Student: The target is the general stress protein FMN-binding split barrel domain-containing protein from Bacteroidota. Nothing here has been measured: every statement about binding, and every structure, is a computer's prediction.
Target sequence: MFKNVFMKNVIQDKQATISILKALMTDIKNGILCTSTGKNDFPNVQTVHTKEMDRNGNLFFIFSSEIRPYQNLQTNEEIRLIYTIPHKSEFLLVTGTAETSNNISSIEKYWSVYNAKDFAKGKRDPTIRVLKIAVEYSKVFKSASTGMVDYLKLLGRIIANTHE
Starting binder, the first running best: MSRRERRRDARALRRFKRFLERKRGNLSPALVLVMLFFVRHFDRQLEAGEPVLPPPPDALEEFLAIIRRA

Structure prediction before any mutation:
Amino acid sequence: MFKNVFMKNVIQDKQATISILKALMTDIKNGILCTSTGKNDFPNVQTVHTKEMDRNGNLFFIFSSEIRPYQNLQTNEEIRLIYTIPHKSEFLLVTGTAETSNNISSIEKYWSVYNAKDFAKGKRDPTIRVLKIAVEYSKVFKSASTGMVDYLKLLGRIIANTHE
Amino acid sequence: MSRRERRRDARALRRFKRFLERKRGNLSPALVLVMLFFVRHFDRQLEAGEPVLPPPPDALEEFLAIIRRA
Repeated sequence: MFKNVFMKNVIQDKQATISILKALMTDIKNGILCTSTGKNDFPNVQTVHTKEMDRNGNLFFIFSSEIRPYQNLQTNEEIRLIYTIPHKSEFLLVTGTAETSNNISSIEKYWSVYNAKDFAKGKRDPTIRVLKIAVEYSKVFKSASTGMVDYLKLLGRIIANTHE
Repeated sequence: MSRRERRRDARALRRFKRFLERKRGNLSPALVLVMLFFVRHFDRQLEAGEPVLPPPPDALEEFLAIIRRA
């Protein structure tokens, strides 16, 4: 069955995922954080700006304790991150686990202009949290073609490979 | 962009919407929202006659605001 053989090349273990993310982060910082909930509430997704990745494959972000994704993480640490590549039919779907912190030194380390619009009180805002994601594995989805039909087929493959 | 190409893309998007509806019970709510975000983006591009490009991730906040109002 040719789909099963080709789908083996889709799954990337932790080390492969770290390598892909290192290459990606020279050009693409913004991703979509997907959190799990017991309720089907809006919004359980959030755009996040990637600050860095450390040697162990941990990704770091800033977000607010006032948004639904933060609250979801307090009860379920499992997450997915989606990165897309502009002008290409490519998806990276990262699976990992999240920790959150209000440590002041960490906030000062990762604070940047990308965060100012979200925090009226600036970098001393008490709602600021650092999000740390420990990467576990990823799935890579690619198409050689860049038309809408081919992109929709790519999305269909993502749906077929992400089952809950 | 030709009328034929637009009709082809519109048909493909309709098929994808039906596929998503059949599968959404098996997907997390977060993934369903992301797929709807893509669907709306492609609908807008077809309607406007614009080149087909994936949505930038930072457009998600705008989409979520629209969904809350609807």
Round one swaps Asp9Asn and Phe16Val, both on the binder's helix 1. Asp9 packs against the target's Met148, and Phe16 against Leu152, Leu155 and Ile159. What would you expect this pair to do to the strength of binding, if anything?

Tutor: Probably weaken it, and by a lot. The modelled variant has no reliable placement on the target, so there are no new contacts to read. A likely factor is Phe16Val, which leaves a much smaller side chain facing three greasy residues, but the pair isn't separated. The running best stays as it was.

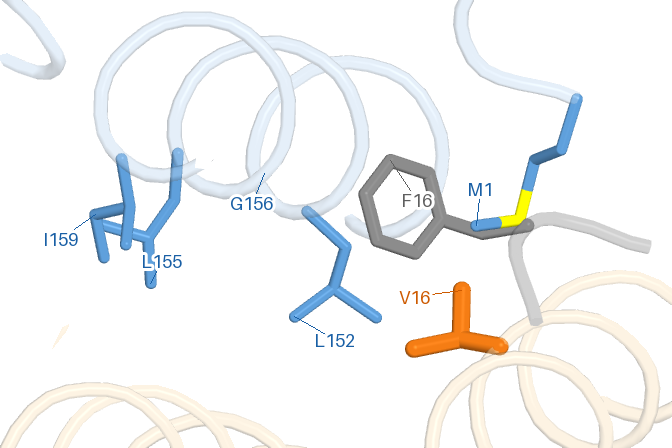
Close-up of Phe16Val, with the old side chain in gray, the new one in orange and target residues, including Leu152, Leu155 and Ile159, in blue. In every panel, a dashed line is a polar contact in that particular model; the text counts only contacts that most of the models share.

Student: Next, Asp9Arg comes with Leu64Phe. Asp9 still packs on Met148; Leu64, on helix 3, packs on the target's Val45. Is this variant an improvement or a regression over the running best?

Tutor: A large regression, by prediction. Again the model can't settle where the binder sits. Arg9 reverses a charge and Phe64 adds bulk beside Val45; either could hurt, and nothing here tells them apart. Neither is kept.

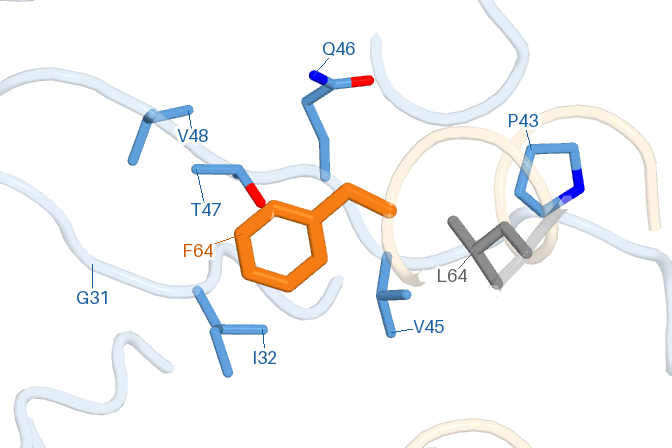
Close-up of Leu64Phe laid onto the earlier pose, near the target's Val45, Pro43 and Ile32.

Student: Now two swaps on helix 2: Ala30Leu and Leu33Phe. Ala30 packs on the target's Cys34, and Leu33 on its Phe42. Is the pair expected to be affinity-enhancing or affinity-reducing?

Tutor: Expected to be reducing, a clear step down. No dependable pose comes out. Both new side chains are larger than the old ones, so crowding is a reasonable guess. The running best is unchanged.

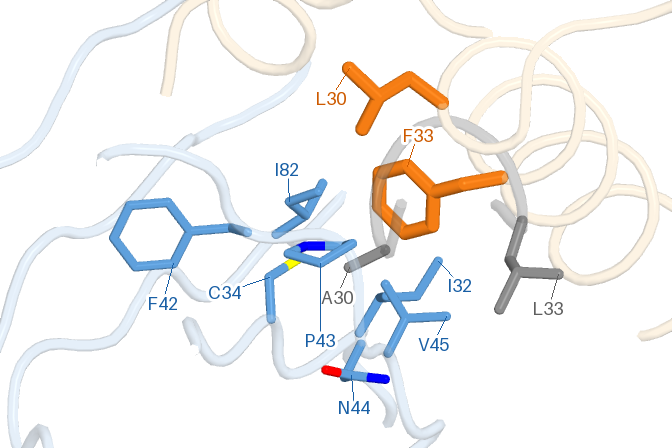
Close-up of Leu33Phe and Ala30Leu, with the target's Cys34, Phe42 and Val45 among the residues drawn.

Student: Then Ala12Tyr on helix 1 and Phe42Arg on helix 2. Ala12 packs on the target's Val149. The binder's Phe42 packs on Met148, Tyr151 and Leu152. What would you expect of binding strength?

Tutor: Probably much weaker. The predicted complex isn't trustworthy enough to show new contacts. Arg42 would put a positive charge where an aromatic ring meets mostly greasy residues, which plausibly costs binding; Tyr12, far bulkier than alanine, may add to it. Both are dropped.

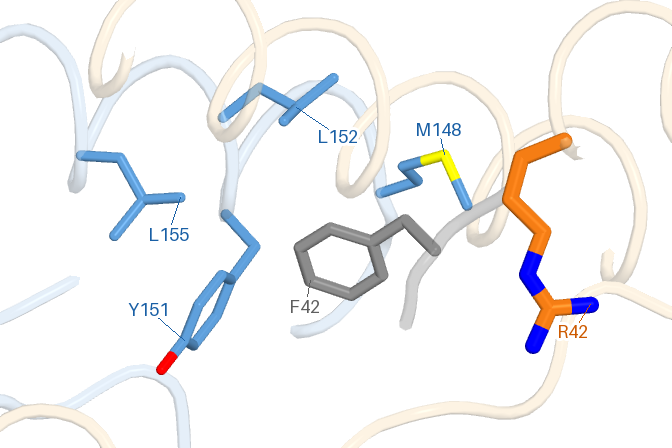
Close-up of the binder's Phe42Arg laid onto the earlier pose, by the target's Met148, Tyr151 and Leu152.

Student: Pro29Thr and Ala30Ile, side by side on helix 2. Pro29 only grazes the target's Asn44, while Ala30 packs on Cys34. Improvement or regression?

Tutor: A regression, and a large one, in the predictions. The binder's position is left uncertain. Ile30, like Leu30 before it, is bulkier than alanine, so a tight fit at Cys34 is a fair inference, though Thr29 shares the round. The running best holds.

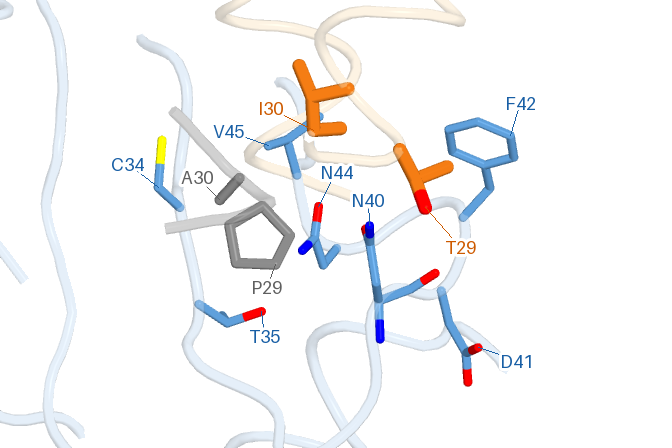
Close-up of Ala30Ile and Pro29Thr laid onto the earlier pose, with the target's Cys34 and Asn44 among the residues drawn.

Student: Leu31Ala and Leu33Tyr, still on helix 2. Leu31 lightly brushes the target's Thr162; Leu33 packs on Phe42. Enhancing or reducing?

Tutor: Expected to be reducing, plainly though not drastically. No firm pose emerges. Tyr33 brings both extra size and a polar hydroxyl to a spot where leucine meets a ring, which may be the trouble. Ala31 gives up some greasy surface too. Neither is carried forward.

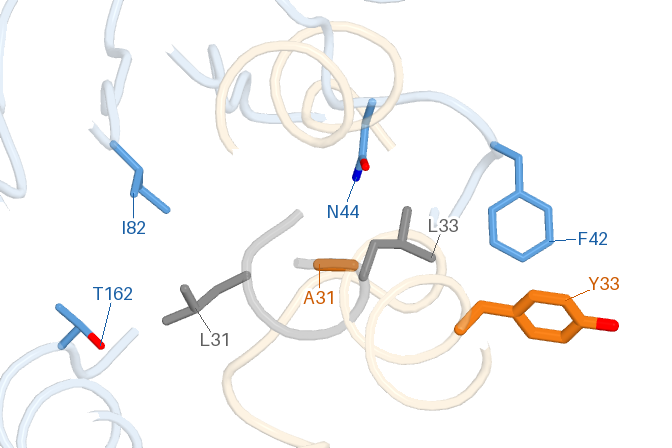
Close-up of Leu33Tyr and Leu31Ala laid onto the earlier pose, near the target's Phe42 and Thr162.

Student: Phe19Gln on helix 1 and Leu60Arg on helix 3. Phe19 packs on the target's Gly156 and Ile159, Leu60 on Ile32 and Val45. What should happen to binding, if anything?

Tutor: It probably weakens; the predicted drop is clear. The model gives no placement to rely on. Both swaps replace greasy side chains with polar ones, and Arg60 adds a charge beside Ile32 and Val45. That fits a loss without saying which matters more. The running best remains.

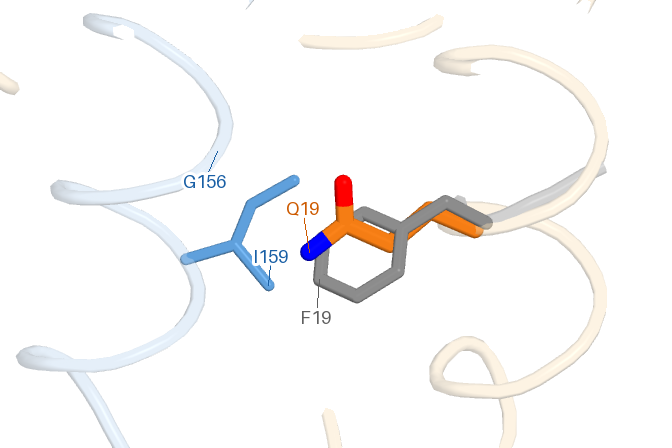
Close-up of Phe19Gln laid onto the earlier pose, by the target's Gly156 and Ile159.

Student: Lys23Arg on helix 1 with Pro29Ile on helix 2. Lys23 packs on the target's Ile159, and Pro29 just reaches Asn44. Better or worse than the running best?

Tutor: Much worse, by prediction, with no pose to trust. The contacts don't explain the size of the fall: Arg23 keeps the positive charge, and Pro29 has little contact to lose. Both swaps are set aside.

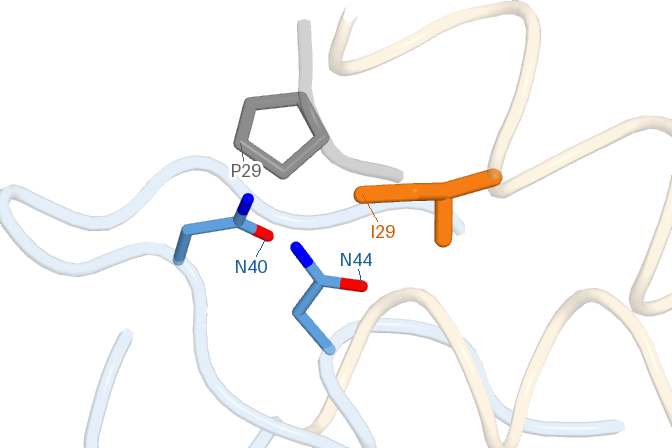
Close-up of Pro29Ile laid onto the earlier pose, with the target's Asn40 and Asn44.

Student: Asn26Gly, at the end of helix 1, and Val34Tyr on helix 2. Asn26 packs on the target's His163 and shares a backbone-to-backbone hydrogen bond with Glu164. Val34 packs on Ile82. Would this raise or lower affinity?

Tutor: It is expected to lower it, by a clear margin. The modelled interface is unsettled. Gly26 has no side chain to offer His163, and Tyr34 is much larger than valine, so either could contribute. The running best stays.

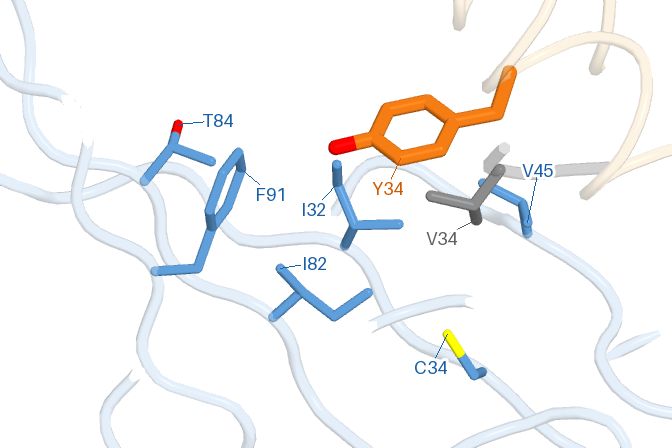
Close-up of Val34Tyr, with the target's Ile82, Ile32 and Cys34 among the residues drawn.

Student: Asn26Gln now, with Ile67Val on helix 3. Asn26 has the same contacts as before, and Ile67 packs on the target's Phe42. What would you expect?

Tutor: Probably much stronger binding. Gln26 is predicted to hydrogen-bond to His163 while packing on it, and Val67 still packs on Phe42. The binder also shifts: Val52 gains Gly147 and Pro54 gains Thr84, while Lys23 loses Ile159. The longer, still polar Gln26 may help, but the credit can't be divided. Both swaps join the running best.

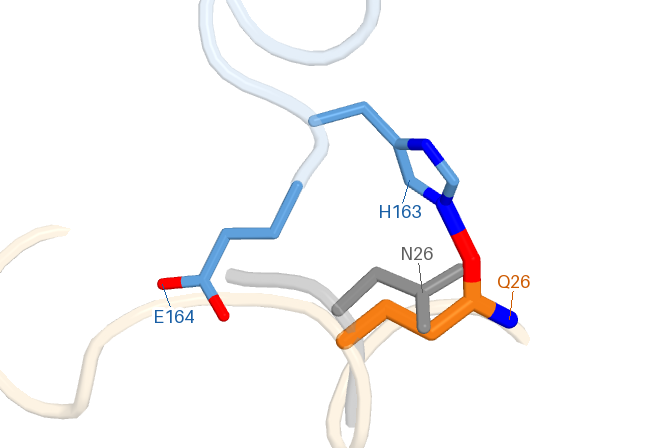
Close-up of Asn26Gln beside the target's His163 and Glu164.

Student: On that new running best, Phe38Leu on helix 2 and Leu53Lys in a loop. Phe38 packs on the target's Thr84, Phe91 and Leu155; Leu53 skims His87 and Tyr151. Improvement or regression?

Tutor: A large predicted regression. Leu38 hardly reaches Leu155, Lys53 lies against Ser89 and Ser143, and the binder adopts a different pose. Losing the aromatic ring at 38 probably matters, though Lys53 could also drive the change. Neither is kept.

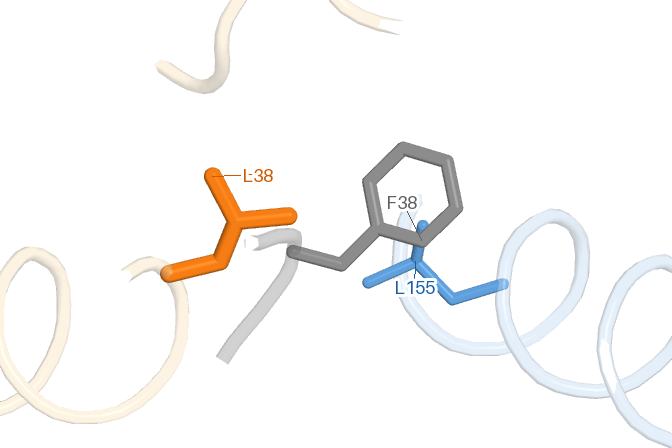
Close-up of Phe38Leu by the target's Leu155, with the old binder laid onto the new pose.

Student: Asp9Lys and Lys23Glu, both on helix 1. Asp9 packs on the target's Met148, and Lys23 now makes only slight contact with His163. Enhancing or reducing?

Tutor: Expected to be strongly reducing, with no steady pose. Each swap reverses a charge, which could upset the binder or its fit, but these contacts don't show how. The running best is unchanged.

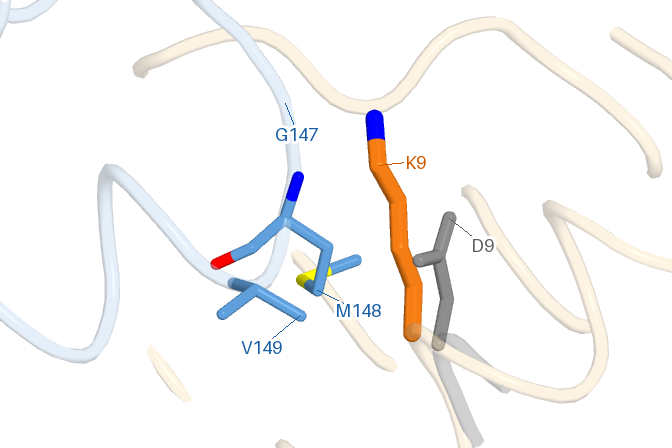
Close-up of Asp9Lys laid onto the earlier pose, near the target's Met148 and Val149.

Student: Leu53Tyr in the loop and Leu60Glu on helix 3. Leu53 touches His87 and Tyr151 lightly; Leu60 packs on the target's Ile32, Val45 and Gln46. What happens to binding strength?

Tutor: It probably falls a long way, and the pose can't be relied on. Glu60 puts a negative charge against Ile32 and Val45. Arg60 fared poorly too, so charge of either sign looks unwelcome, though each came with a partner. Both swaps are dropped.

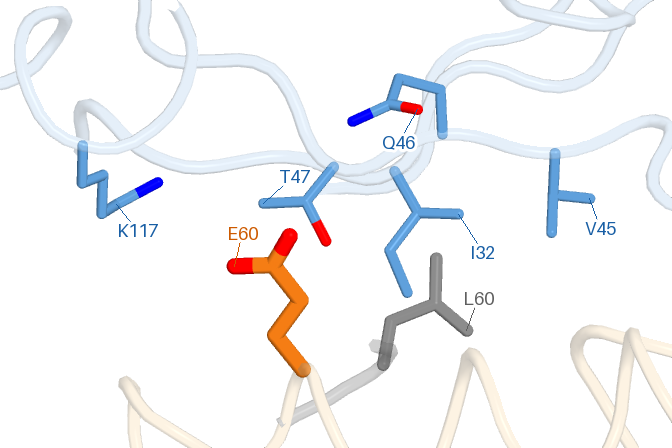
Close-up of Leu60Glu laid onto the earlier pose, with the target's Ile32, Val45 and Gln46 among the residues drawn.

Student: Asp9Asn returns, this time with Phe19His. Asp9 packs on Met148 and Phe19 on Ile159. Is this better or worse than the running best?

Tutor: Better, by a clear predicted margin. Asn9 keeps Met148, and His19 packs on both Gly156 and Ile159. Nearby, Ala12 gains Val149, Phe16 gains Gly156 and Leu20 gains Ile159, while Phe38 loses Thr84 and Val52 loses Gly147 and Tyr151. Histidine keeps an aromatic ring at 19, which may be why it is tolerated. Both swaps are carried forward.

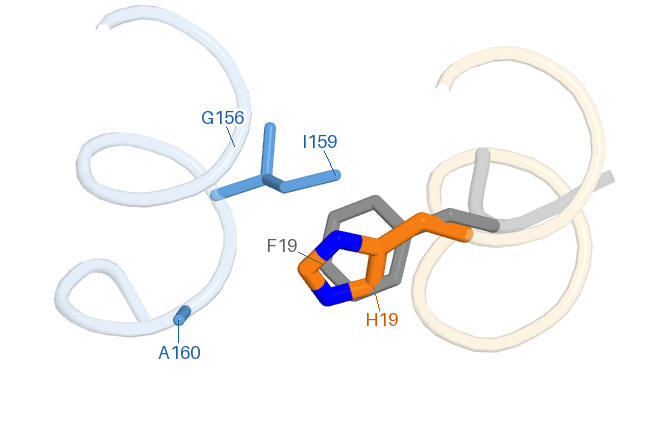
Close-up of Phe19His by the target's Gly156, Ile159 and Ala160.

Student: Gln26Glu and Leu33Glu. Gln26 now has the backbone-to-backbone hydrogen bond with Glu164, and Leu33 packs on Phe42. Would affinity go up or down?

Tutor: Down, and steeply, is the expectation. Glu26 keeps the backbone bond, but Glu33 leaves Phe42 for Val45. The pose shifts, and Ala30 loses Cys34 while Val34 loses Ile82. A charge at 33, among greasy neighbors, is the likelier problem. The running best stands.

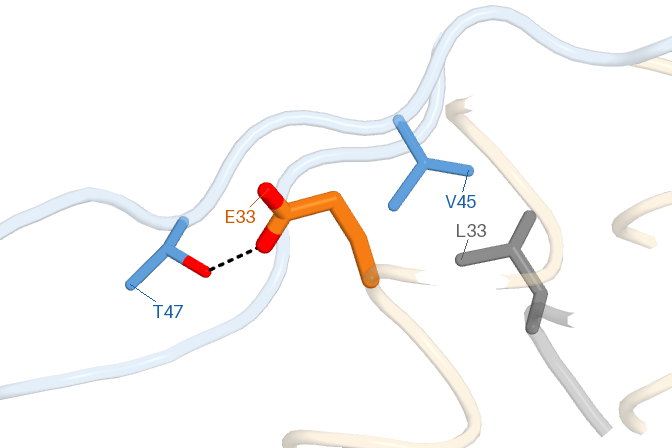
Close-up of Leu33Glu near the target's Val45 and Thr47, with the old binder laid onto the new pose.

Student: His19Gln and Pro57Ala. His19 packs on Gly156 and Ile159. Pro57, on helix 3, packs on the target's Asn30, and its backbone hydrogen-bonds to Thr47. What would you expect?

Tutor: Probably much weaker binding. Gln19 still packs on both residues and its side chain hydrogen-bonds to Gly156's backbone, but Ala57 has no lasting contact with the target, and Leu33 loses Phe42. The loss around Pro57 is the more visible cause, though the pair remains unseparated. Neither is kept.

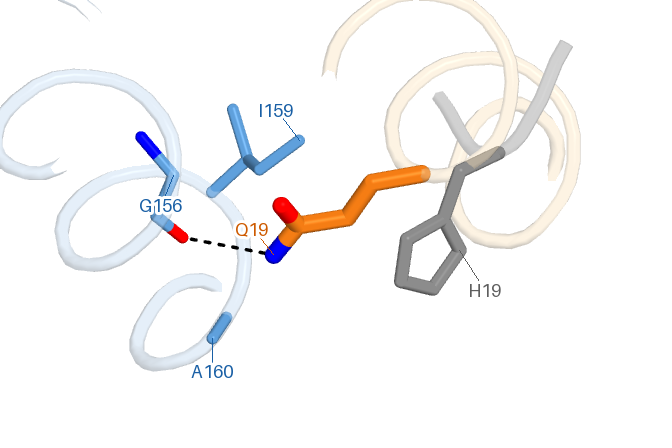
Close-up of His19Gln by the target's Gly156, Ile159 and Ala160, with the old binder laid onto the new pose.

Student: So which design is best overall?

Tutor: The one carrying Asn26Gln, Ile67Val, Asp9Asn and Phe19His, predicted to bind far better than the start.
Best design: MSRRERRRNARALRRFKRHLERKRGQLSPALVLVMLFFVRHFDRQLEAGEPVLPPPPDALEEFLAIVRRA

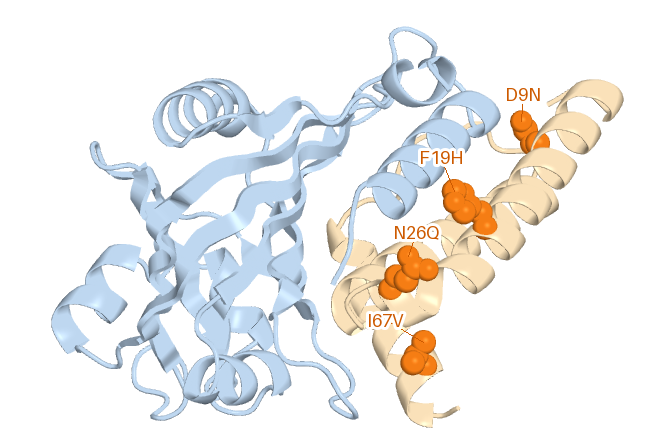
The whole final complex, target in pale blue and binder in pale orange, with the side chains that differ from the start as orange spheres.

Student: What does this target want from a binder?

Tutor: The predictions favor a greasy core. On helix 1, Phe16 meets Leu152, Leu155 and Ile159, and position 19 seems to suit an aromatic ring: Phe and His do well, while Gln sits in two losing pairs. On helix 2, keep Ala30 small by Cys34, Leu33 against Phe42, and aromatic rings at 38 and 42. On helix 3, Leu60 and Leu64 cover Val45, and Pro57 holds Asn30 and Thr47.

Polar groups look best at the edges. Asn9 sits well by Met148, while Arg or Lys there appears only in losing pairs. Gln26 belongs to a winning pair, but its side-chain bond to His163 is absent from the final model, so don't lean on that bond.

Avoid charge at 33, 42 and 60, and extra bulk at 30 and 33. Every round changes two residues, so treat these as leanings to test one swap at a time.